# An antibody Fv against antibiotic biosynthesis monooxygenase

The target was an antibiotic biosynthesis monooxygenase from Pseudomonadota.

Target sequence: MSNSVKIIAILTARPGKAEALGTLLDSMVAPSRAEPGNLRWDVWQDQNDPGLFVLDELYTDGEAVIAHRETPHFRNYFSKINDLAERTALVLGSVHVA

Starting design: VH: QVQLQESGPGLVKPSETLSLTCTVSGFEHDEQPAHWVRQAPGKGLEWLGVISLYGFTVYNTPFTSRLTISVDTSKNQFSLKLSSVTAADTAVYYCARDDLSFEAHWGQGTLVTVSS VL: EIVLTQSPDFQSVTPKEKVTITCRASQSVGTDLHWYQQKPDQSPKLLIKHASTLASGIPSRFSGSGSGTDFTLTINSLEAEDAATYYCQQKEYFPRTFGQGTKLEIK

The starting Fv sat mainly on a helical stretch of the target, from Gly62 to Ser79, using all three heavy-chain CDR loops and light-chain CDR-L3. Nonpolar side chains surrounded target Ile66, while salt bridges reached target Arg69, Glu70, Arg75 and Arg87. Numbering is sequential along each chain.

All structures and effects described here came from computational prediction, not measurement, and real binding may differ.

## Mutant 1

Heavy-chain Val50, against target Ile66, became Ala, and heavy-chain Leu100, against target Arg75, Phe78 and Ser79, became Gln. With these mutations introduced, predicted affinity fell sharply.

The new residues only grazed target Ile66 and Phe78, respectively, and heavy-chain Gln32 lost its hydrogen bond to the target Arg69 backbone. Reduced nonpolar packing was the likely cost.

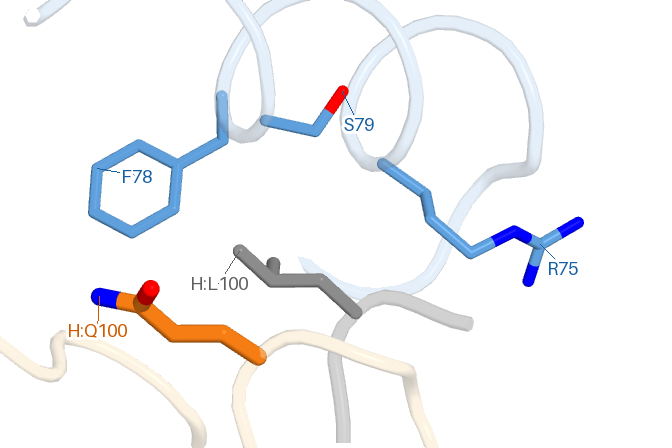
Heavy-chain Leu100 to Gln beside target Arg75, Phe78 and Ser79, with the old side chain gray, the new one orange and target residues blue. Dashes in these pictures mark polar contacts in a single prediction; some don't hold up in repeat predictions, and the text doesn't count them.

## Mutant 2

Heavy-chain Gln32, hydrogen-bonded to target Arg75 and the Arg69 backbone, became Trp, and heavy-chain Val50, on target Ile66, became Met. Incorporating both was predicted to reduce affinity greatly.

No reliable binding arrangement emerged, perhaps because the larger side chains crowded the interface.

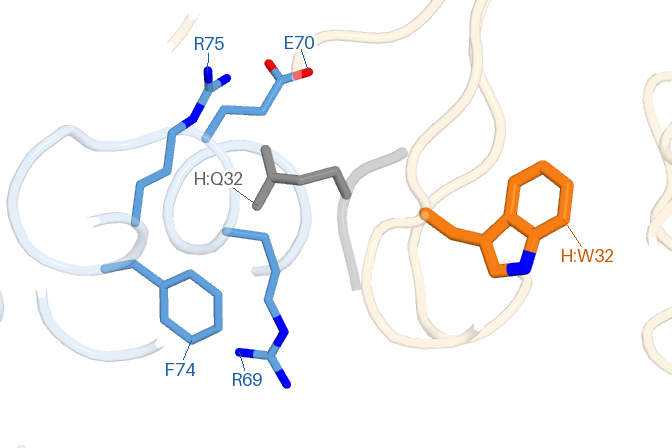
Heavy-chain Gln32 to Trp, overlaid on the earlier pose, near target Arg69 and Arg75.

## Mutant 3

Heavy-chain Gln32, which linked target Arg69 and Arg75, became Glu, and heavy-chain Asp99, whose backbone bonded to target Arg75, became Gln. Judged against the starting design, the modelled hold was looser.

Glu32 traded its hydrogen bonds for a salt bridge to target Arg75, which Gln99 scarcely reached. The added charge pair apparently did not repay the lost bonds.

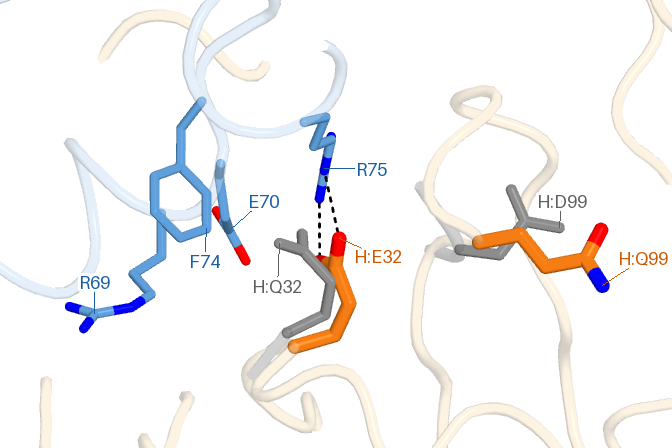
Heavy-chain Gln32 to Glu and Asp99 to Gln near target Arg69 and Arg75.

## Mutant 4

Heavy-chain Glu31, salt-bridged to target Arg69 and Arg87, became Phe, and heavy-chain Asp99, beside target Arg75, became Glu. The pair was a large predicted loss for binding.

The Fv could not be placed with confidence. Removing an acid from between two arginines was a plausible cause.

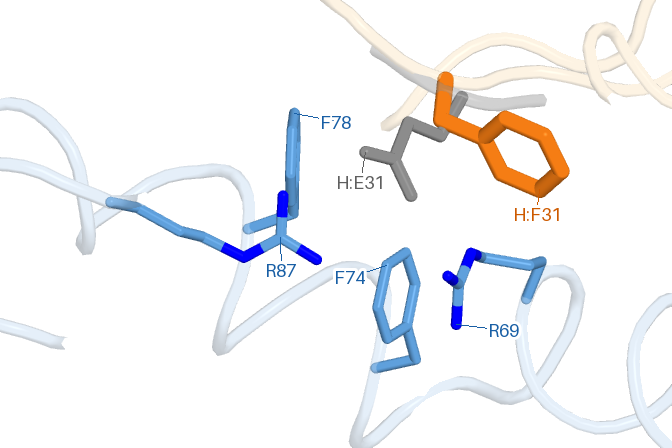
Heavy-chain Glu31 to Phe, overlaid on the earlier pose, near target Arg69 and Arg87.

## Mutant 5

Heavy-chain Phe56, covering target Val5, Gly62, Val65, Ile66 and Val91, became Thr, and heavy-chain Asp98, salt-bridged to target Arg75, became Gln. Benchmarked against the starting design, this mutant ranked far lower for predicted binding.

Its pose was uncertain. Losing either the ring over a hydrophobic patch or the charge pair could have been responsible.

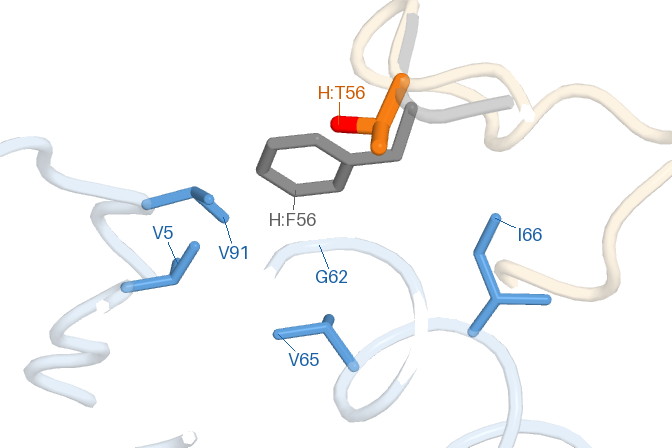
Heavy-chain Phe56 to Thr near target Val5, Val65, Ile66 and Val91.

## Mutant 6

Heavy-chain Asp98, the partner of target Arg75, again became Gln, while light-chain Phe94, on target Glu63, Ile66 and Ala67, became Lys. With both introduced, computed affinity dropped steeply.

Gln98 hydrogen-bonded to target Arg75, and Lys94 formed a salt bridge with target Glu70. These contacts seemed poor substitutes for the original charge pair and aromatic packing.

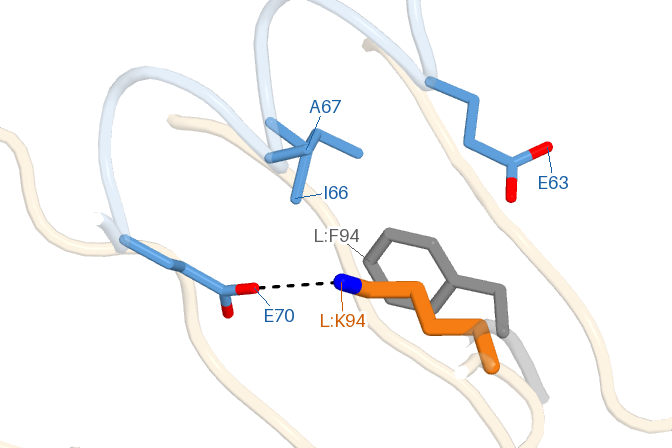
Light-chain Phe94 to Lys near target Glu63, Ile66, Ala67 and Glu70.

## Mutant 7

Heavy-chain Asp30, which brushed target Phe74 and Phe78, became Met, and heavy-chain Glu31, paired with target Arg69 and Arg87, became Pro. Incorporating them was expected to cut affinity severely.

No dependable pose resulted. Two acids were gone from a loop facing basic residues, and proline may also have distorted it.

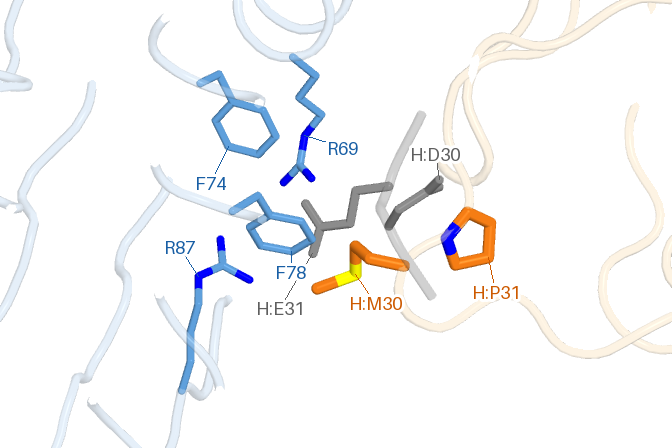
Heavy-chain Glu31 to Pro and Asp30 to Met near target Arg69, Phe78 and Arg87.

## Mutant 8

Heavy-chain Pro33, against target Ile66 and Glu70, became Ala, and heavy-chain Val58, against target Glu63, became Trp. Compared with the starting design, still the best so far, the predicted grip was much looser.

The placement was unresolved, so a more flexible loop and a crowding tryptophan were only possible explanations.

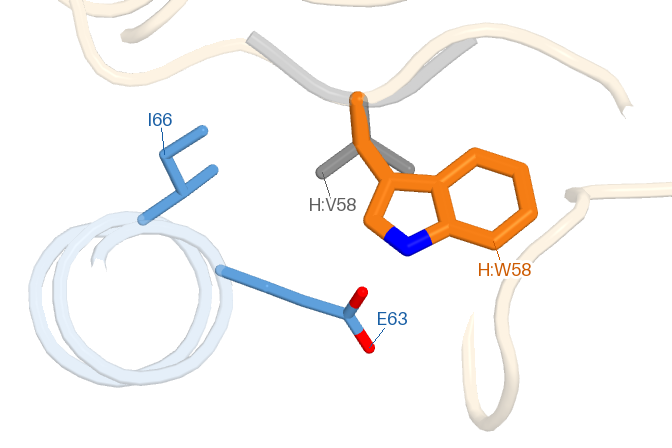
Heavy-chain Val58 to Trp, overlaid on the earlier pose, near target Glu63 and Ile66.

## Mutant 9

Heavy-chain Glu31, bridging target Arg69 and Arg87, became Asp, and heavy-chain Tyr54, on target Val91, became Phe. Together they were a predicted gain for binding, and both were carried forward.

Asp31 kept the bridge to target Arg69 but not Arg87, while Phe54 lay against both Arg69 and Val91. Heavy-chain His29 and Asp98 gained packing with target Phe78 and Arg75, respectively. The extra packing may have outweighed the lost bridge.

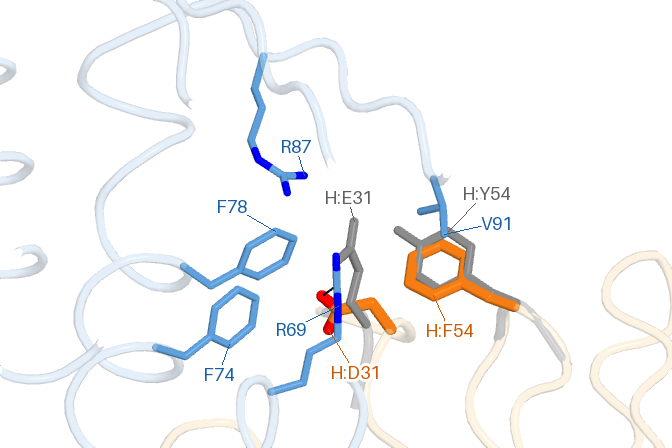
Heavy-chain Glu31 to Asp and Tyr54 to Phe near target Arg69, Arg87 and Val91.

## Mutant 10

Heavy-chain Val50, on target Ile66, became Pro, and heavy-chain Phe102, on target Thr71, Pro72 and Arg75, became Tyr. Set against the best design so far, this mutant ranked far lower for computed binding.

No convincing complex formed. Proline lacks a backbone hydrogen-bond donor and may have disturbed the strand leading into CDR-H2, though its effect was not isolated.

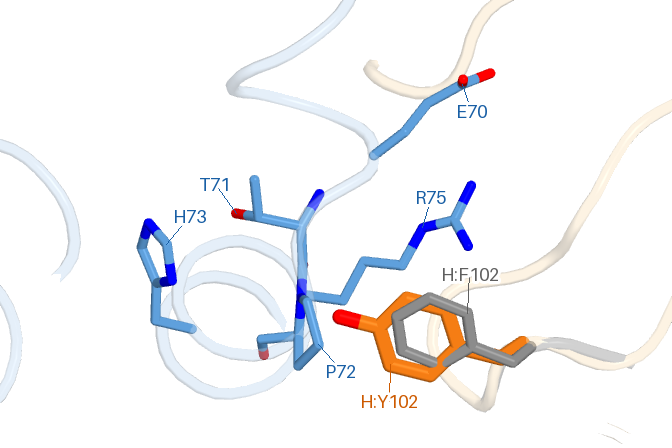
Heavy-chain Phe102 to Tyr, overlaid on the earlier pose, near target Thr71, Pro72 and Arg75.

## Mutant 11

Heavy-chain His35, hydrogen-bonded to target Glu70, became Asn, and heavy-chain Phe54, on target Arg69 and Val91, became Glu. With these in place, predicted affinity fell.

Glu54 made a salt bridge to target Arg69, but Asn35 had no lasting contact, and heavy-chain Gln32 lost its bond to the target backbone. The missing hydrogen bonds probably cost more than the bridge returned.

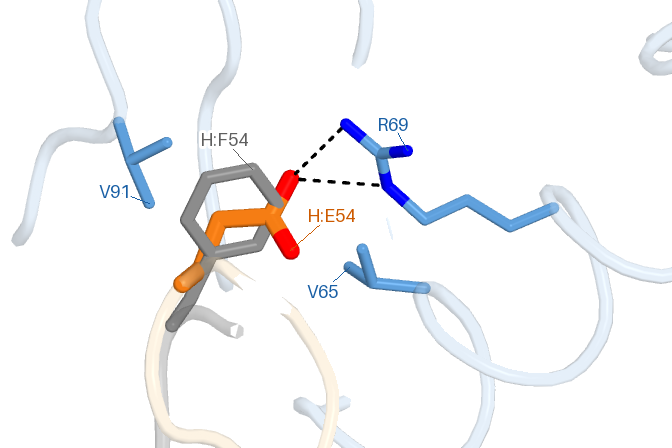
Heavy-chain Phe54 to Glu near target Val65, Arg69 and Val91.

## Mutant 12

Heavy-chain Leu53, which had no stable target contact, became Tyr, and heavy-chain Phe54, on target Arg69 and Val91, became Asp. Incorporating both was predicted to boost affinity, making this the best design so far.

Asp54 salt-bridged to target Arg69 and still touched Val91, while Tyr53 found no steady partner. Heavy-chain Asp31 switched from target Arg69 to Arg87 and gained contact with Phe74. Giving each of these arginines its own acid may have helped.

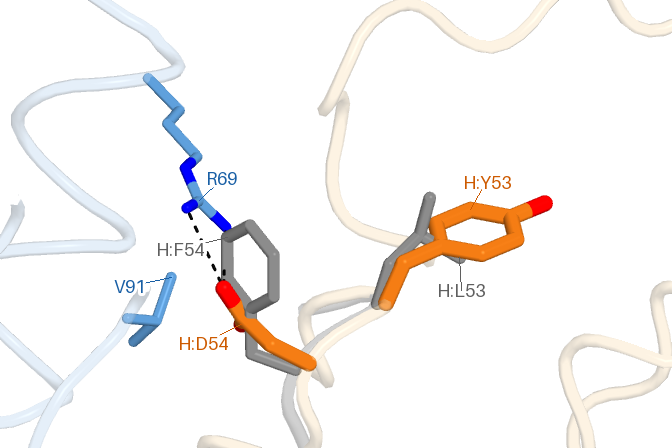
Heavy-chain Phe54 to Asp and Leu53 to Tyr near target Arg69 and Val91.

## Mutant 13

Heavy-chain Pro33, on target Ile66 and Glu70, became Gly, and heavy-chain His35, bonded to that same Glu70, became Phe. Judged against the best design so far, the modelled hold was far looser.

Neither new residue kept a steady contact, and heavy-chain Asp31 lost target Arg87 and Phe74. Glycine probably slackened the loop, and phenylalanine could not supply histidine's hydrogen bond.

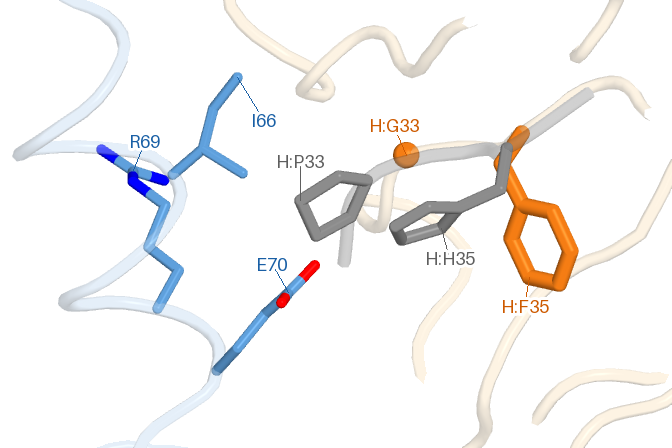
Heavy-chain Pro33 to Gly and His35 to Phe near target Ile66, Arg69 and Glu70.

## Mutant 14

Heavy-chain Asp31, contacting target Phe74, Phe78 and Arg87, returned to Glu, and light-chain Thr53, with no regular target contact, became Glu. The combination was a computed gain for binding, and both mutations were kept.

Glu31 bridged both target Arg69 and Arg87, and heavy-chain Tyr53 settled against Arg69. The longer acid's reach was a likely reason. Light-chain Glu53 made no steady contact, but a contribution could not be excluded.

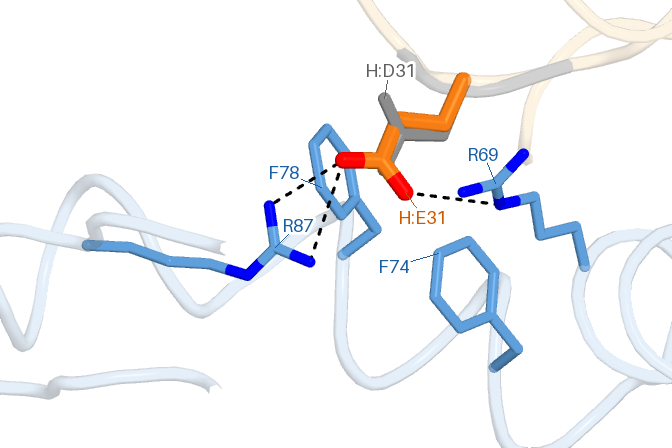
Heavy-chain Asp31 to Glu near target Arg69, Phe74, Phe78 and Arg87.

## Mutant 15

Heavy-chain Phe56, on the hydrophobic patch around target Ile66, became His, and heavy-chain Phe102, on target Pro72 and Arg75, became Asn. Benchmarked against the best design so far, this mutant ranked about equally for predicted binding and was not adopted.

His56 retained target Val5, Gly62 and Ile66 but not Val65 or Val91, while Asn102 hydrogen-bonded to target Arg75. That bond may have offset the reduced packing.

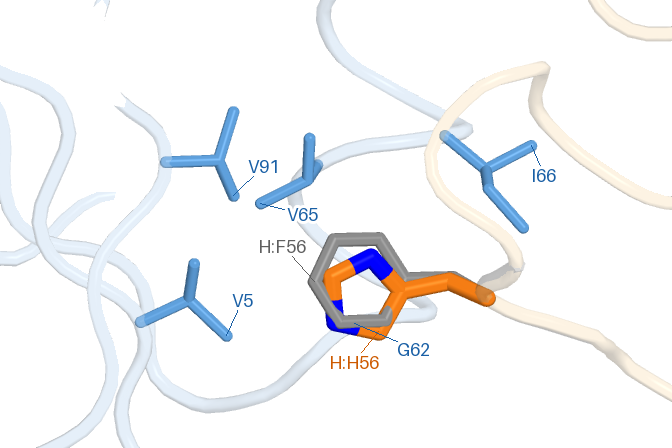
Heavy-chain Phe56 to His near target Val5, Gly62, Val65, Ile66 and Val91.

## Mutant 16

Heavy-chain Asp30, now on target Phe78, became Asn, and heavy-chain Asp54, paired with target Arg69, returned to Tyr. With both introduced, expected affinity fell sharply.

Tyr54 touched target Arg69 and Val91 without a salt bridge, Asn30 lost steady contact, and heavy-chain Gln32 released target Arg75. Removing negative charge near the target's arginines was the likely fault.

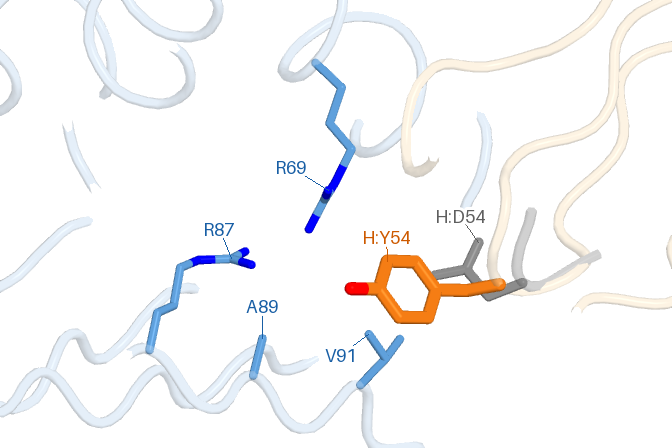
Heavy-chain Asp54 to Tyr near target Arg69, Arg87 and Val91.

## Mutant 17

Heavy-chain Leu100, on target Arg75, Phe78 and Ser79, became Val, and light-chain Arg96, salt-bridged to target Glu70, became Tyr. Incorporating the pair was predicted to reduce affinity greatly.

Val100 reached only target Ser79, Tyr96 merely skimmed target Glu70, and heavy-chain Glu31 and Gln32 lost their bonds to target Arg69. Shorter reach and a missing charge pair plausibly loosened the wider interface.

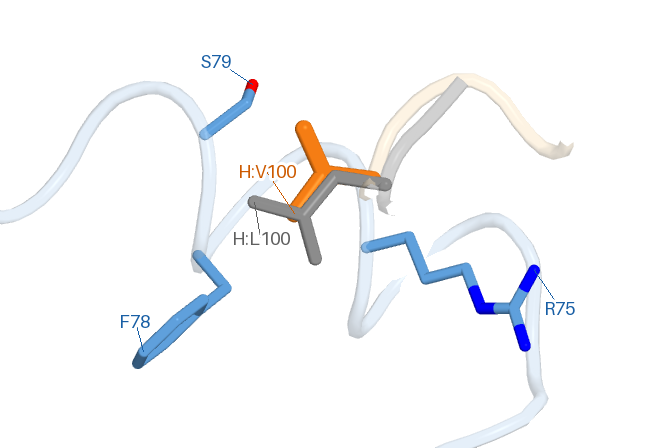
Heavy-chain Leu100 to Val near target Arg75, Phe78 and Ser79.

## Mutant 18

Heavy-chain Gln32, bonded to target Arg69 and Arg75, became Tyr, and heavy-chain Phe102, on target Pro72 and Arg75, became Trp. This was a large modelled loss for binding.

Tyr32 rested on target Arg75 and Phe78 without the former hydrogen bonds. Trp102 kept the old contacts, but heavy-chain Leu100 lost target Arg75. Added bulk apparently could not replace well-placed polar bonds.

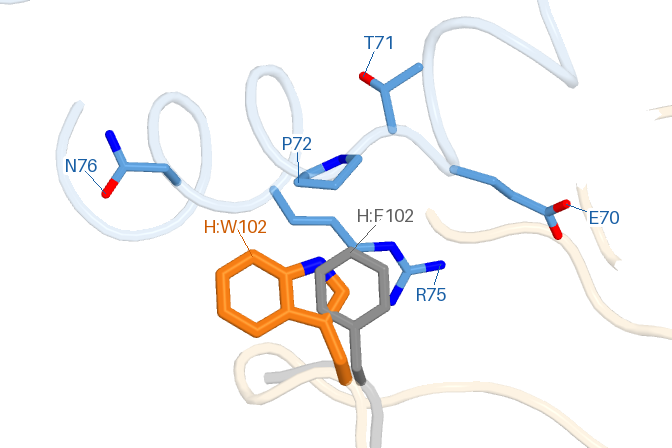
Heavy-chain Phe102 to Trp near target Pro72 and Arg75.

## The final design and what the target wants

Mutant 14 was the best overall, with predicted binding far better than at the start. Its net mutations were heavy-chain Leu53 to Tyr, heavy-chain Tyr54 to Asp and light-chain Thr53 to Glu.

Final design: VH: QVQLQESGPGLVKPSETLSLTCTVSGFEHDEQPAHWVRQAPGKGLEWLGVISYDGFTVYNTPFTSRLTISVDTSKNQFSLKLSSVTAADTAVYYCARDDLSFEAHWGQGTLVTVSS VL: EIVLTQSPDFQSVTPKEKVTITCRASQSVGTDLHWYQQKPDQSPKLLIKHASELASGIPSRFSGSGSGTDFTLTINSLEAEDAATYYCQQKEYFPRTFGQGTKLEIK

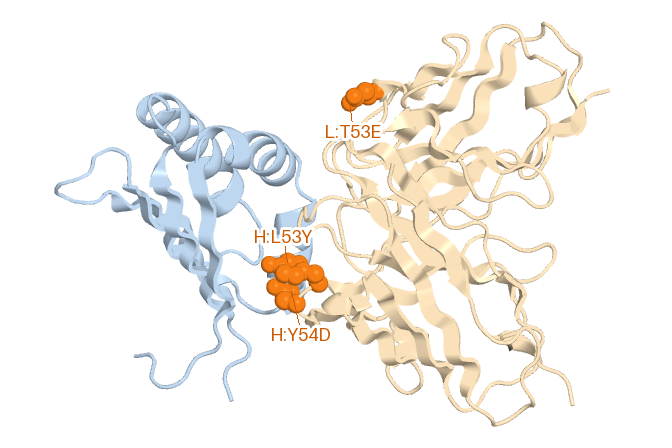
The final complex, with the target pale blue, the binder pale orange and side chains that differ from the start as orange spheres.

Mutations came in pairs, so preferences at single positions remained inferences. The predictions favored acids facing the target's arginines: heavy-chain Glu31 for Arg69 and Arg87, heavy-chain Asp54 for Arg69, and heavy-chain Asp98 for Arg75. They also favored keeping the hydrogen bonds of heavy-chain Gln32, and meeting target Glu70 with heavy-chain His35 and light-chain Arg96.

For packing, they favored heavy-chain Pro33, Val50 and a ring at 56, together with light-chain Phe94, around target Ile66, and heavy-chain Leu100 against target Phe78. Heavy-chain His56 and Asn102 were tolerated together. The changes to avoid were those that recurred in poorly predicted binders: bulky aromatics at heavy-chain position 32, new prolines, shortened hydrophobic side chains, and neutral replacements for salt-bridging residues.